Student: The target is an esterase from Myroides: MKDLFLLYIHGYGSNRESRKFFNLKESLPDFPAAVFEWDEHTDFELLLKTAIEQTNEIEQIVLVGDSTGANIAYQIRETRKSLGLSTILVLTSPLLDYDKRLNTELQFAENLQNSLMKINKVEDALVILAKEDEAIDFSQFDVKQDAPNSTVIYVEDNHRLEGFMNYVGYIIGYIVNKSVRPQ

The starting minibinder is: MKKVFIYQDGKWREVPQKKWASELIDFLDNFEPEEIEVDDETENGKQKITVRREGEDEPLYIVLIK

This is the structural model for those sequences.
């Protein structure tokens, strides 16, 4: 358990001072943890490569991605899987499909848009969804079809997950359960 | 604001929200993964994490989050 490494990937407009990251770190003080800081001008191909280089010697990591950062986290997990490495994946208010954004007037920089994957299925992950999400349209999200072998939890909250400290228990329980059964 | 309770050695105690995860992880570090089973259940917004020896029904450790 103490040998796990937690990598946090914040959402659009956030940084290393993410409230959600501090909530996690405060609850898991013994876990080595880092934040992948980025902005919309970041070289995302290099970011993904760096994430793999920093973690490829670690057989199992915890990867928590929020909103736009969840898209990046999914991509890191898929690359690690192709290398035979294990990832405990947690996605919060995830931007799985750029076209599901509700504010169509806000355009991301072209390099960010081009770096985002259209994720049709999220398998083998914890997914936390806000029932009152005002930023991403989850009305068509079907757990059986879109999240196979995943744990999906709906919370009474908005996109920012203002009550995030109340959901850290779900994240910890998932990590503990997956770490005991590493397959 | 949720309250957290830990069952261990036949007793329940309340644990601060910031400390329970570390206590659970420290407890789990006493075992090889093959020796234990962990169940994580959520019902009506309440969460129960139960640790048992492999193949046994009697719990060694429970975290209850209300």
């Amino acid at each position: 358990m103490k040998d796990l490494f937690l990598l946090y990937i914040h959402g659009y407009g956030s940084n290393r001072e993410s409230r959600k990251f501090f909530n996690l770190k405060e609850s898991l003080p013994d876990f080595p943890a880092a934040v992948f800081e980025w902005d919309e001008h970041t070289d995302f191909e290099l970011l993904l490569k760096t994430a793999i280089e920093q973690t490829n010697e670690i057989e199992q990591i915890v990867l928590v991605g929020d909103s736009t950062g969840a898209n990046i986290a999914y991509q890191i997990r898929e690359t690690r899987k192709s290398l035979g490495l294990s990832t405990i994946l947690v996605l919060t208010s995830p931007l799985l499909d750029y076209d599901k954004r509700l504010n169509t007037e806000l355009q991301f920089a072209e390099n960010l848009q081009n770096s985002l994957m259209k994720i049709n299925k999220v398998e083998d992950a914890l997914v936390i969804l806000a029932k009152e999400d005002e930023a991403i349209d989850f009305s068509q999200f079907d757990v059986k079809q879109d999240a196979p072998n995943s744990t999906v939890i709906y919370v009474e909250d908005n996109h920012r997950l203002e009550g995030f400290m109340n959901y850290v228990g779900y994240i910890i329980g998932y990590i503990v359960n997956k770490s005991v059964r590493p397959q | 604001m949720k309250k957290v309770f830990i069952y261990q050695d036949g007793k329940w105690r309340e644990v601060p929200q910031k400390k329970w995860a570390s206590e659970l992880i420290d407890f789990l570090d006493n075992f090889e993964p093959e020796e234990i089973e962990v169940d994580d259940e959520t019902e009506n917004g309440k969460q129960k994490i139960t640790v048992r020896r492999e193949g046994e029904d009697e719990p060694l450790y429970i975290v209850l989050i209300k």

Tutor: Every structure and binding outcome here is a computer prediction, not a measurement.

Student: In the first trial, do K2R, Q17D and L24F give the binder better predicted affinity than the starting design has?

Tutor: No, far poorer. Originally, the binder's loop residue K2 hydrogen-bonds to the backbone of target N166, while its helix residues Q17 and L24 only graze target M165, N166 and V176. The variant has no reliable pose, so its contacts cannot tell us which mutation is responsible. The starting design remains the running best.

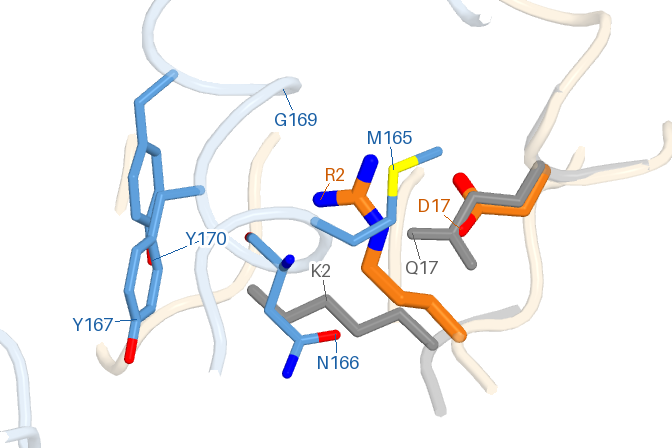
K2R and Q17D laid onto the earlier pose near target M165, N166 and Y170, with old side chains gray, new ones orange and target residues blue. Throughout, dashed lines are the polar contacts of just the one model drawn; the text counts only contacts that most of the models share.

Student: What is the expected binding outcome of T42I?

Tutor: Probably much improved binding. This position, on the binder's third strand, packs against target Y170 both before and after. Isoleucine replaces threonine's hydroxyl with hydrocarbon, which plausibly makes a better partner for the aromatic ring. T42I is carried forward.

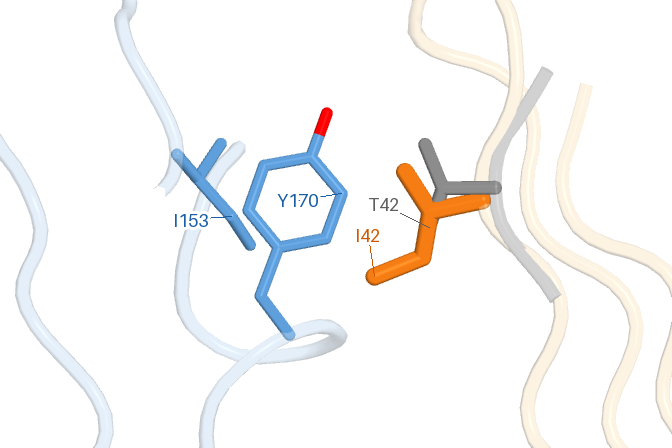
T42I with target I153 and Y170.

Student: Tell me if D29K compromises predicted binding.

Tutor: It doesn't; it strengthens it. On the binder's helix, D29 rests against target K2, whereas K29 forms a salt bridge with target D3, the likely source of the gain. Binder Q17 also picks up packing against target M165 and a hydrogen bond to its backbone. D29K joins the running best.

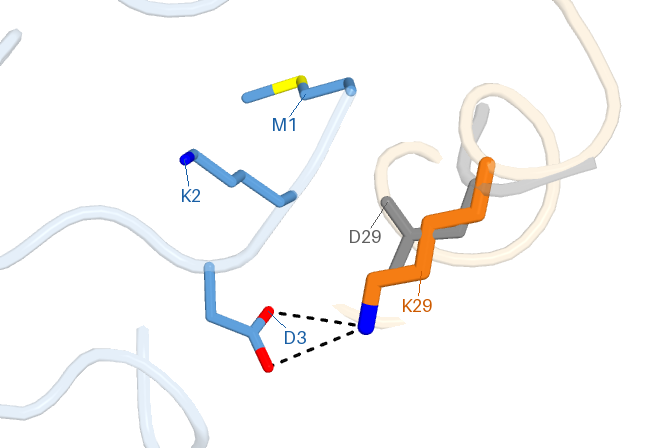
D29K with target M1, K2 and D3.

Student: Do D40N, I42V and I65A give better modelled affinity than the running best has?

Tutor: No, poorer. On the binder's strands, N40 sits against target G173 as D40 does, V42 keeps target Y170 and adds I153, and A65 loses a faint touch on target G169. Some contacts appear elsewhere, but binder Q17 lets go of target M165. No single mutation can be blamed, and none is kept.

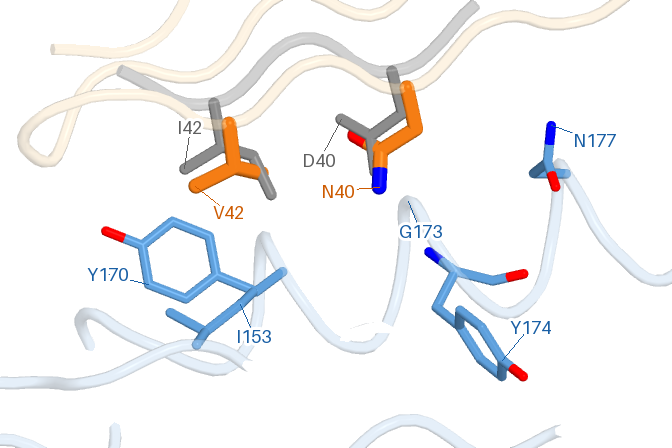
D40N and I42V with target I153, Y170 and G173.

Student: What is the expected outcome of D40E alone?

Tutor: Probably diminished binding. Both side chains pack against target G173, so the contacts don't explain the drop. Perhaps a longer acid fits less comfortably against a helix face where glycine lets the binder approach closely.

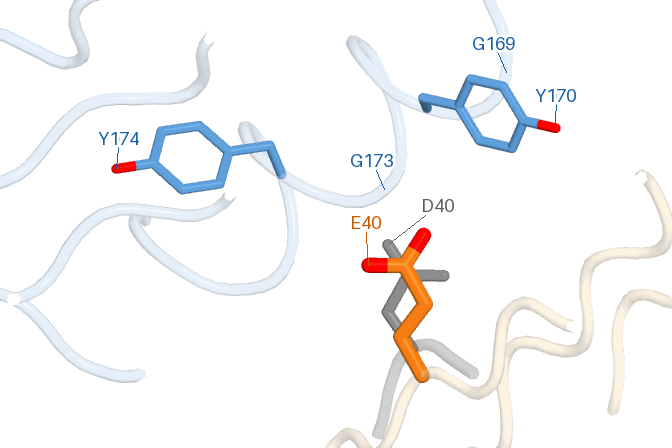
D40E with target G169, Y170, G173 and Y174.

Student: Tell me if Q47Y compromises binding in the prediction.

Tutor: Yes, severely, and no dependable pose emerges. Q47, on the binder's fourth strand, packs against target G169 and Y170 and hydrogen-bonds to the backbone of both. A rigid tyrosine ring probably cannot reproduce what the slim, flexible amide does there. Q47 stays.

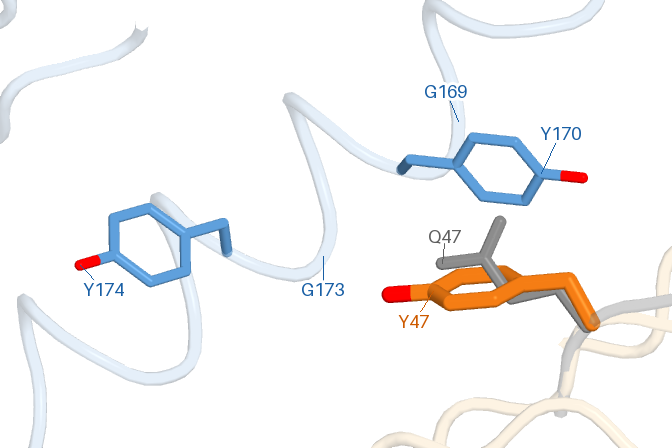
Q47Y laid onto the earlier pose near target G169, Y170 and G173.

Student: Do K29H, V38Y and G45M improve on the predicted affinity of the running best?

Tutor: No, it is poorer. Binder H29 trades the salt bridge with target D3 for packing and a hydrogen bond at M1. On the third strand, Y38 keeps valine's packing on target V176 and V180, but hydrogen-bonds to G173 and R181 instead of N177. In a loop, M45 packs on target V155, Y167 and Y170, where glycine hardly makes contact. Meanwhile, binder L28 leaves target V176. The added contacts apparently fail to repay the losses, and the set is dropped.

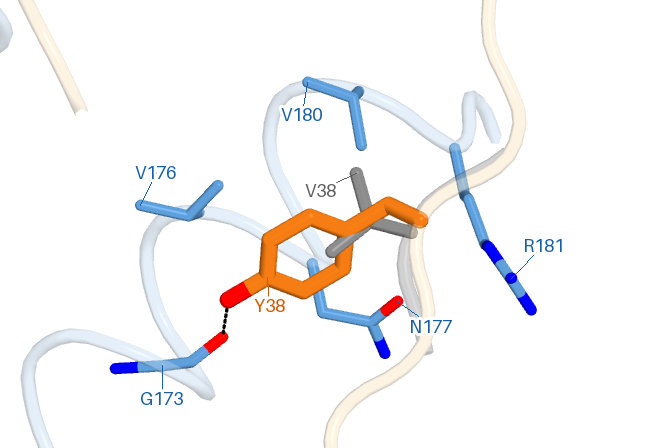
V38Y with target G173, V176, N177, V180 and R181.

Student: What binding outcome is expected from L28F, P33G and V38A?

Tutor: Probably greatly diminished binding, with no credible pose. In the running best, helix residue L28 lies against target M1 and V176, loop residue P33 against V180, and strand residue V38 against V176 and V180. Enlarging one and trimming two may spoil the fit around this hydrophobic patch, though their effects cannot be separated.

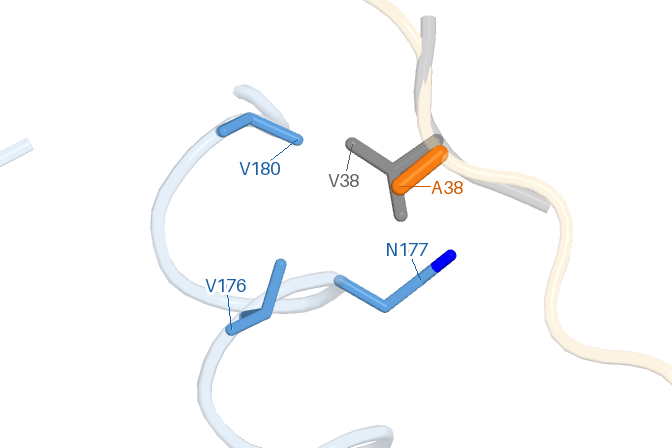
V38A laid onto the earlier pose near target V176, N177 and V180.

Student: Tell me if A21T compromises modelled binding.

Tutor: Yes, it does. A21, on the binder's helix, packs against target I172. Threonine keeps that, packs on target S27 and hydrogen-bonds to its backbone. Other helix contacts appear too, while binder Q17 loses its packing on target M165. The branched side chain may be nudging the helix out of its preferred position. Alanine stays.

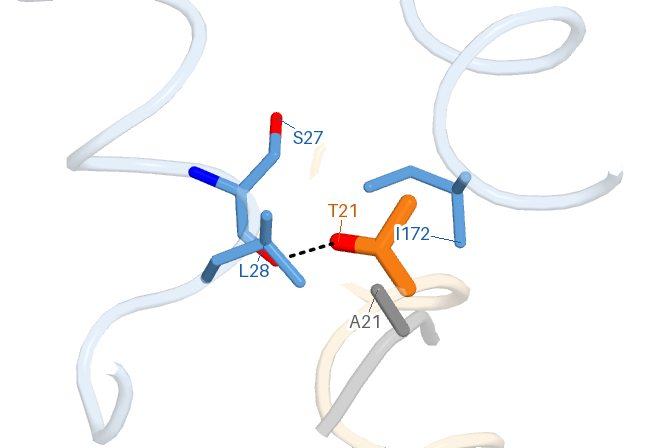
A21T with target S27, L28 and I172.

Student: Do V38A, I42M and I49V give better computed affinity than the running best has?

Tutor: No, far poorer. Binder A38 keeps its backbone hydrogen bond to target N177 but loses the packing on V176 and V180. M42 contacts target I153 as well as Y170, and V49, on the fourth strand, still only brushes the target. Despite gains elsewhere, binder K2 and Q17 lose their hydrogen bonds to target N166 and M165. V38A is a reasonable suspect, appearing in both this large drop and an earlier one, but never alone.

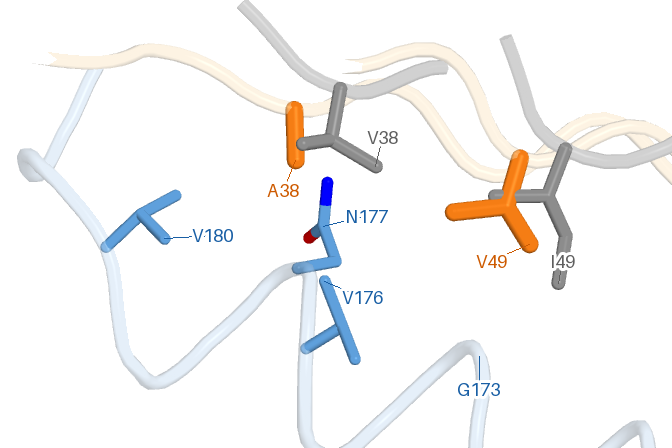
V38A and I49V with target G173, V176, N177 and V180.

Student: What is the expected binding outcome of W20F, I25V and D40N?

Tutor: Probably improved binding. All three keep their target partners: G169 and I172 for F20, M1 and F31 for V25, and G173 for N40. The smaller side chains at 20 and 25 may let the binder's helix settle closer, since A21 and S22 now pack on target S27 and P29. Binder Q17 gains a hydrogen bond to target N166 as binder K2 loses one. The credit belongs to the set, which is carried forward.

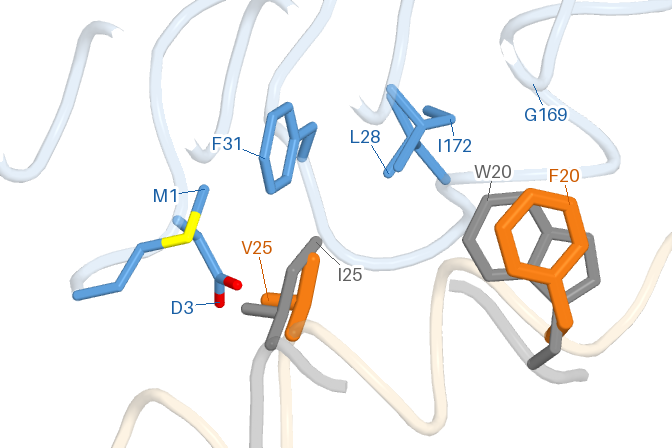
I25V and W20F with target M1, F31, G169 and I172.

Student: Tell me if V25T, F31S and P33M compromise predicted binding.

Tutor: Yes, badly. Binder T25 still meets target M1 and F31, but brings a hydroxyl to those nonpolar neighbours. In the binder's loop, F31S loses a backbone hydrogen bond with target M1, while M33 keeps target V180 and adds M1. Binder I36 also comes off V180. Added polarity and a looser loop could both contribute. None is kept.

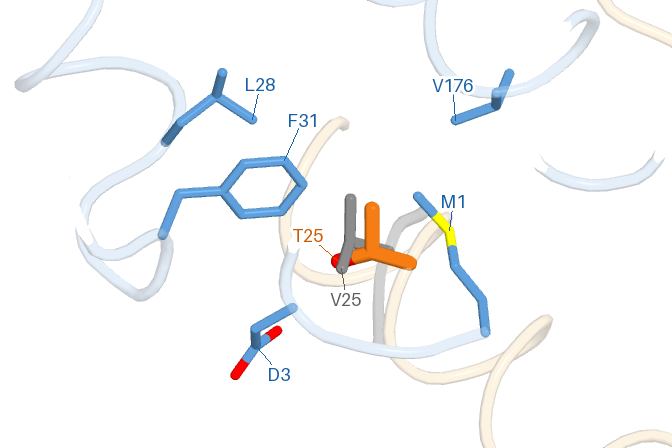
V25T with target M1, L28, F31 and V176.

Student: Do F20Q, S22A and D39E give better predicted affinity than the running best has?

Tutor: No, far poorer, and the pose is too uncertain to read. Beforehand, binder F20 covers target G169 and I172, S22 rests on target P29, and strand residue D39 scarcely reaches target N177. Swapping a packed ring for a polar amide seems the likeliest cause, though this trial doesn't isolate it.

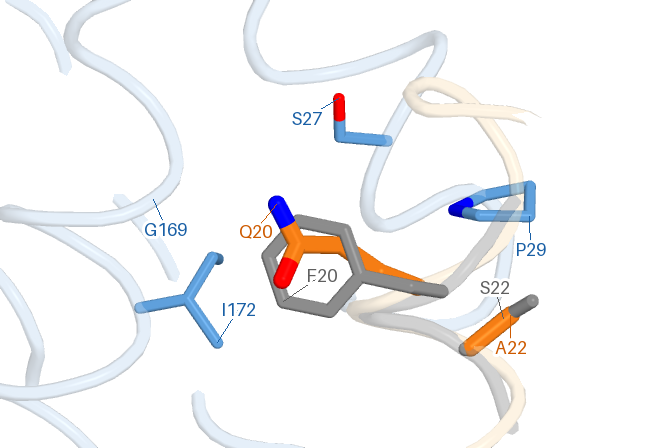
F20Q and S22A laid onto the earlier pose near target S27, P29, G169 and I172.

Student: What is the expected outcome of F20Y?

Tutor: Probably greatly diminished binding, from just one added hydroxyl. Binder Y20 hydrogen-bonds to the backbone of target G169 but loses phenylalanine's packing on G169 and I172. The site appears to want a hydrophobic ring lying snugly against it, and the hydrogen bond is a poor substitute. F20 stays.

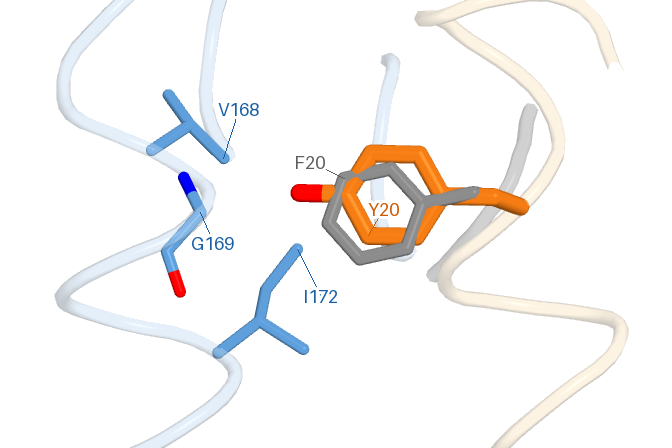
F20Y with target V168, G169 and I172.

Student: Tell me if A21G, S22A and D26K compromise modelled binding.

Tutor: They don't; they strengthen it. Along the binder's helix, G21 only skims target S27 and I172, where alanine packs. A22 keeps target P29 and gains a backbone-to-backbone hydrogen bond with S27. D26 sits near the like charge of target D30, while K26 has no lasting contact. Closer backbone approach and relief of repulsion are both plausible reasons. All three enter the running best.

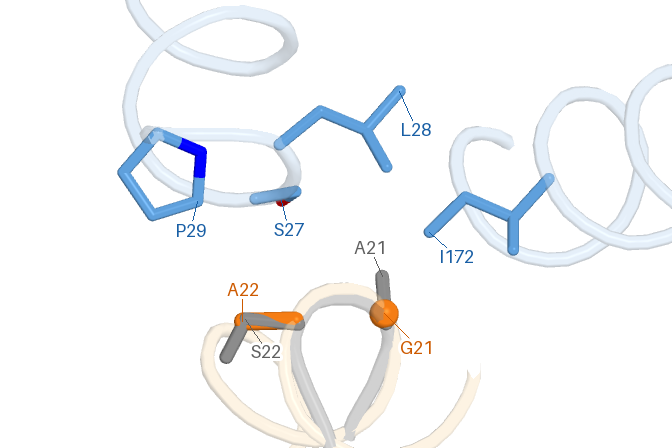
A21G and S22A with target S27, L28, P29 and I172.

Student: Do Q17F, G21R and I65V give better computed affinity than the running best has?

Tutor: No, far poorer, without a trustworthy pose. Binder Q17 hydrogen-bonds to target M165 and N166, which a phenylalanine side chain cannot do. Arginine may crowd the space that G21 leaves beside target S27 and I172. Binder I65 has only slight contact with target G169 to lose. The individual effects remain unknown.

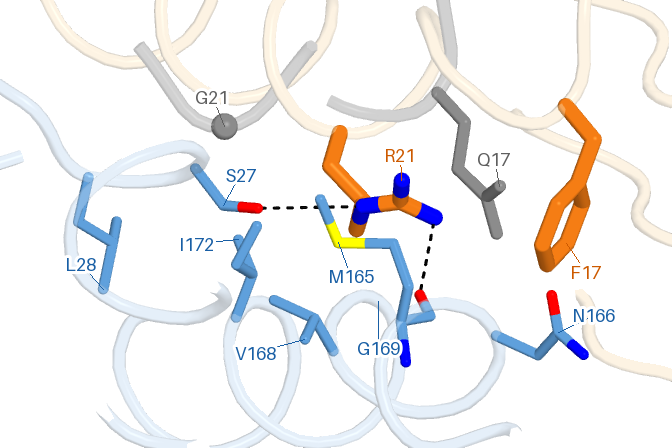
G21R and Q17F laid onto the earlier pose near target S27, M165, N166 and I172.

Student: What is the expected binding outcome of K2N, I36V and D39E?

Tutor: Probably about unchanged binding. Binder N2 still packs on target N166, exchanging lysine's hydrogen bond to target Y170 for one to the N166 backbone. On the third strand, V36 has a lighter touch on target V180 than isoleucine does, and E39 stays marginal at N177. These positions seem tolerant, unless the effects cancel. The running best stands.

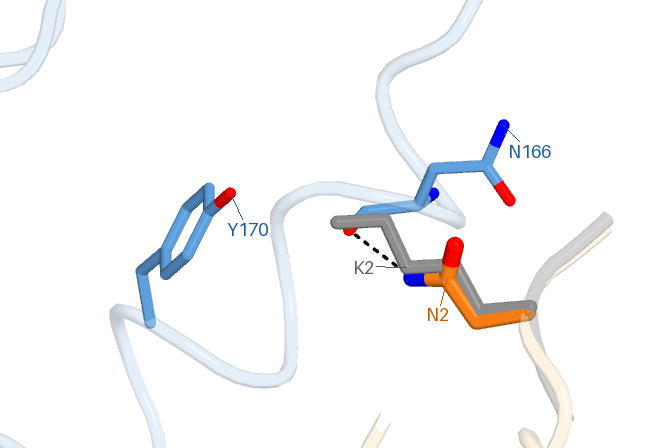
K2N with target N166 and Y170.

Student: Which design is best overall?

Tutor: The one carrying W20F, A21G, S22A, I25V, D26K, D29K, D40N and T42I, which has a confidently modelled interface and is predicted to bind far better than the start: MKKVFIYQDGKWREVPQKKFGAELVKFLKNFEPEEIEVDNEIENGKQKITVRREGEDEPLYIVLIK

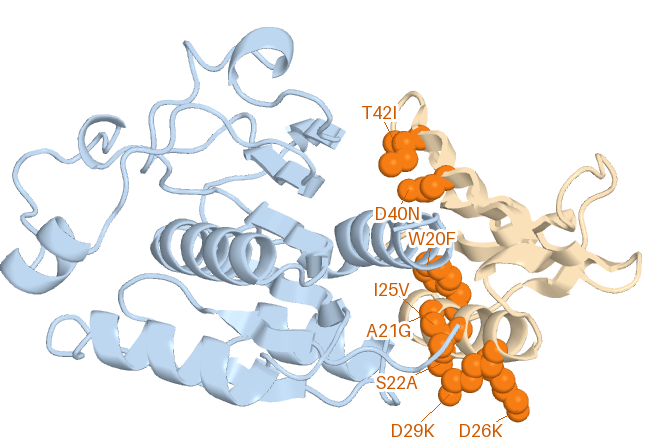
The final complex, with the target pale blue, the binder pale orange and side chains that differ from the start as orange spheres.

Student: What does this target want from a binder?

Tutor: The predictions favor close hydrophobic packing along the target helix from M165 to V180. That means binder F20 on target G169 and I172, I42 on Y170, and L28, P33, I36 and V38 around V176 and V180, with N40 and I49 covering G173. Binder V25 and L28 also pack against target M1.

They favor a few well-placed polar groups too: the amide of binder Q47 at the target's G169 and Y170 backbone, that of Q17 at M165 and N166, and positive K29 opposite target D3. Small residues at binder 21 and 22, and no acid at 26, are favored as a group.

They disfavor tyrosine at binder 20 or 47, threonine at 21 and glutamate at 40, and, less certainly, trimming V38. An extra hydrogen bond or contact is no assurance of better predicted binding, especially when it displaces existing packing.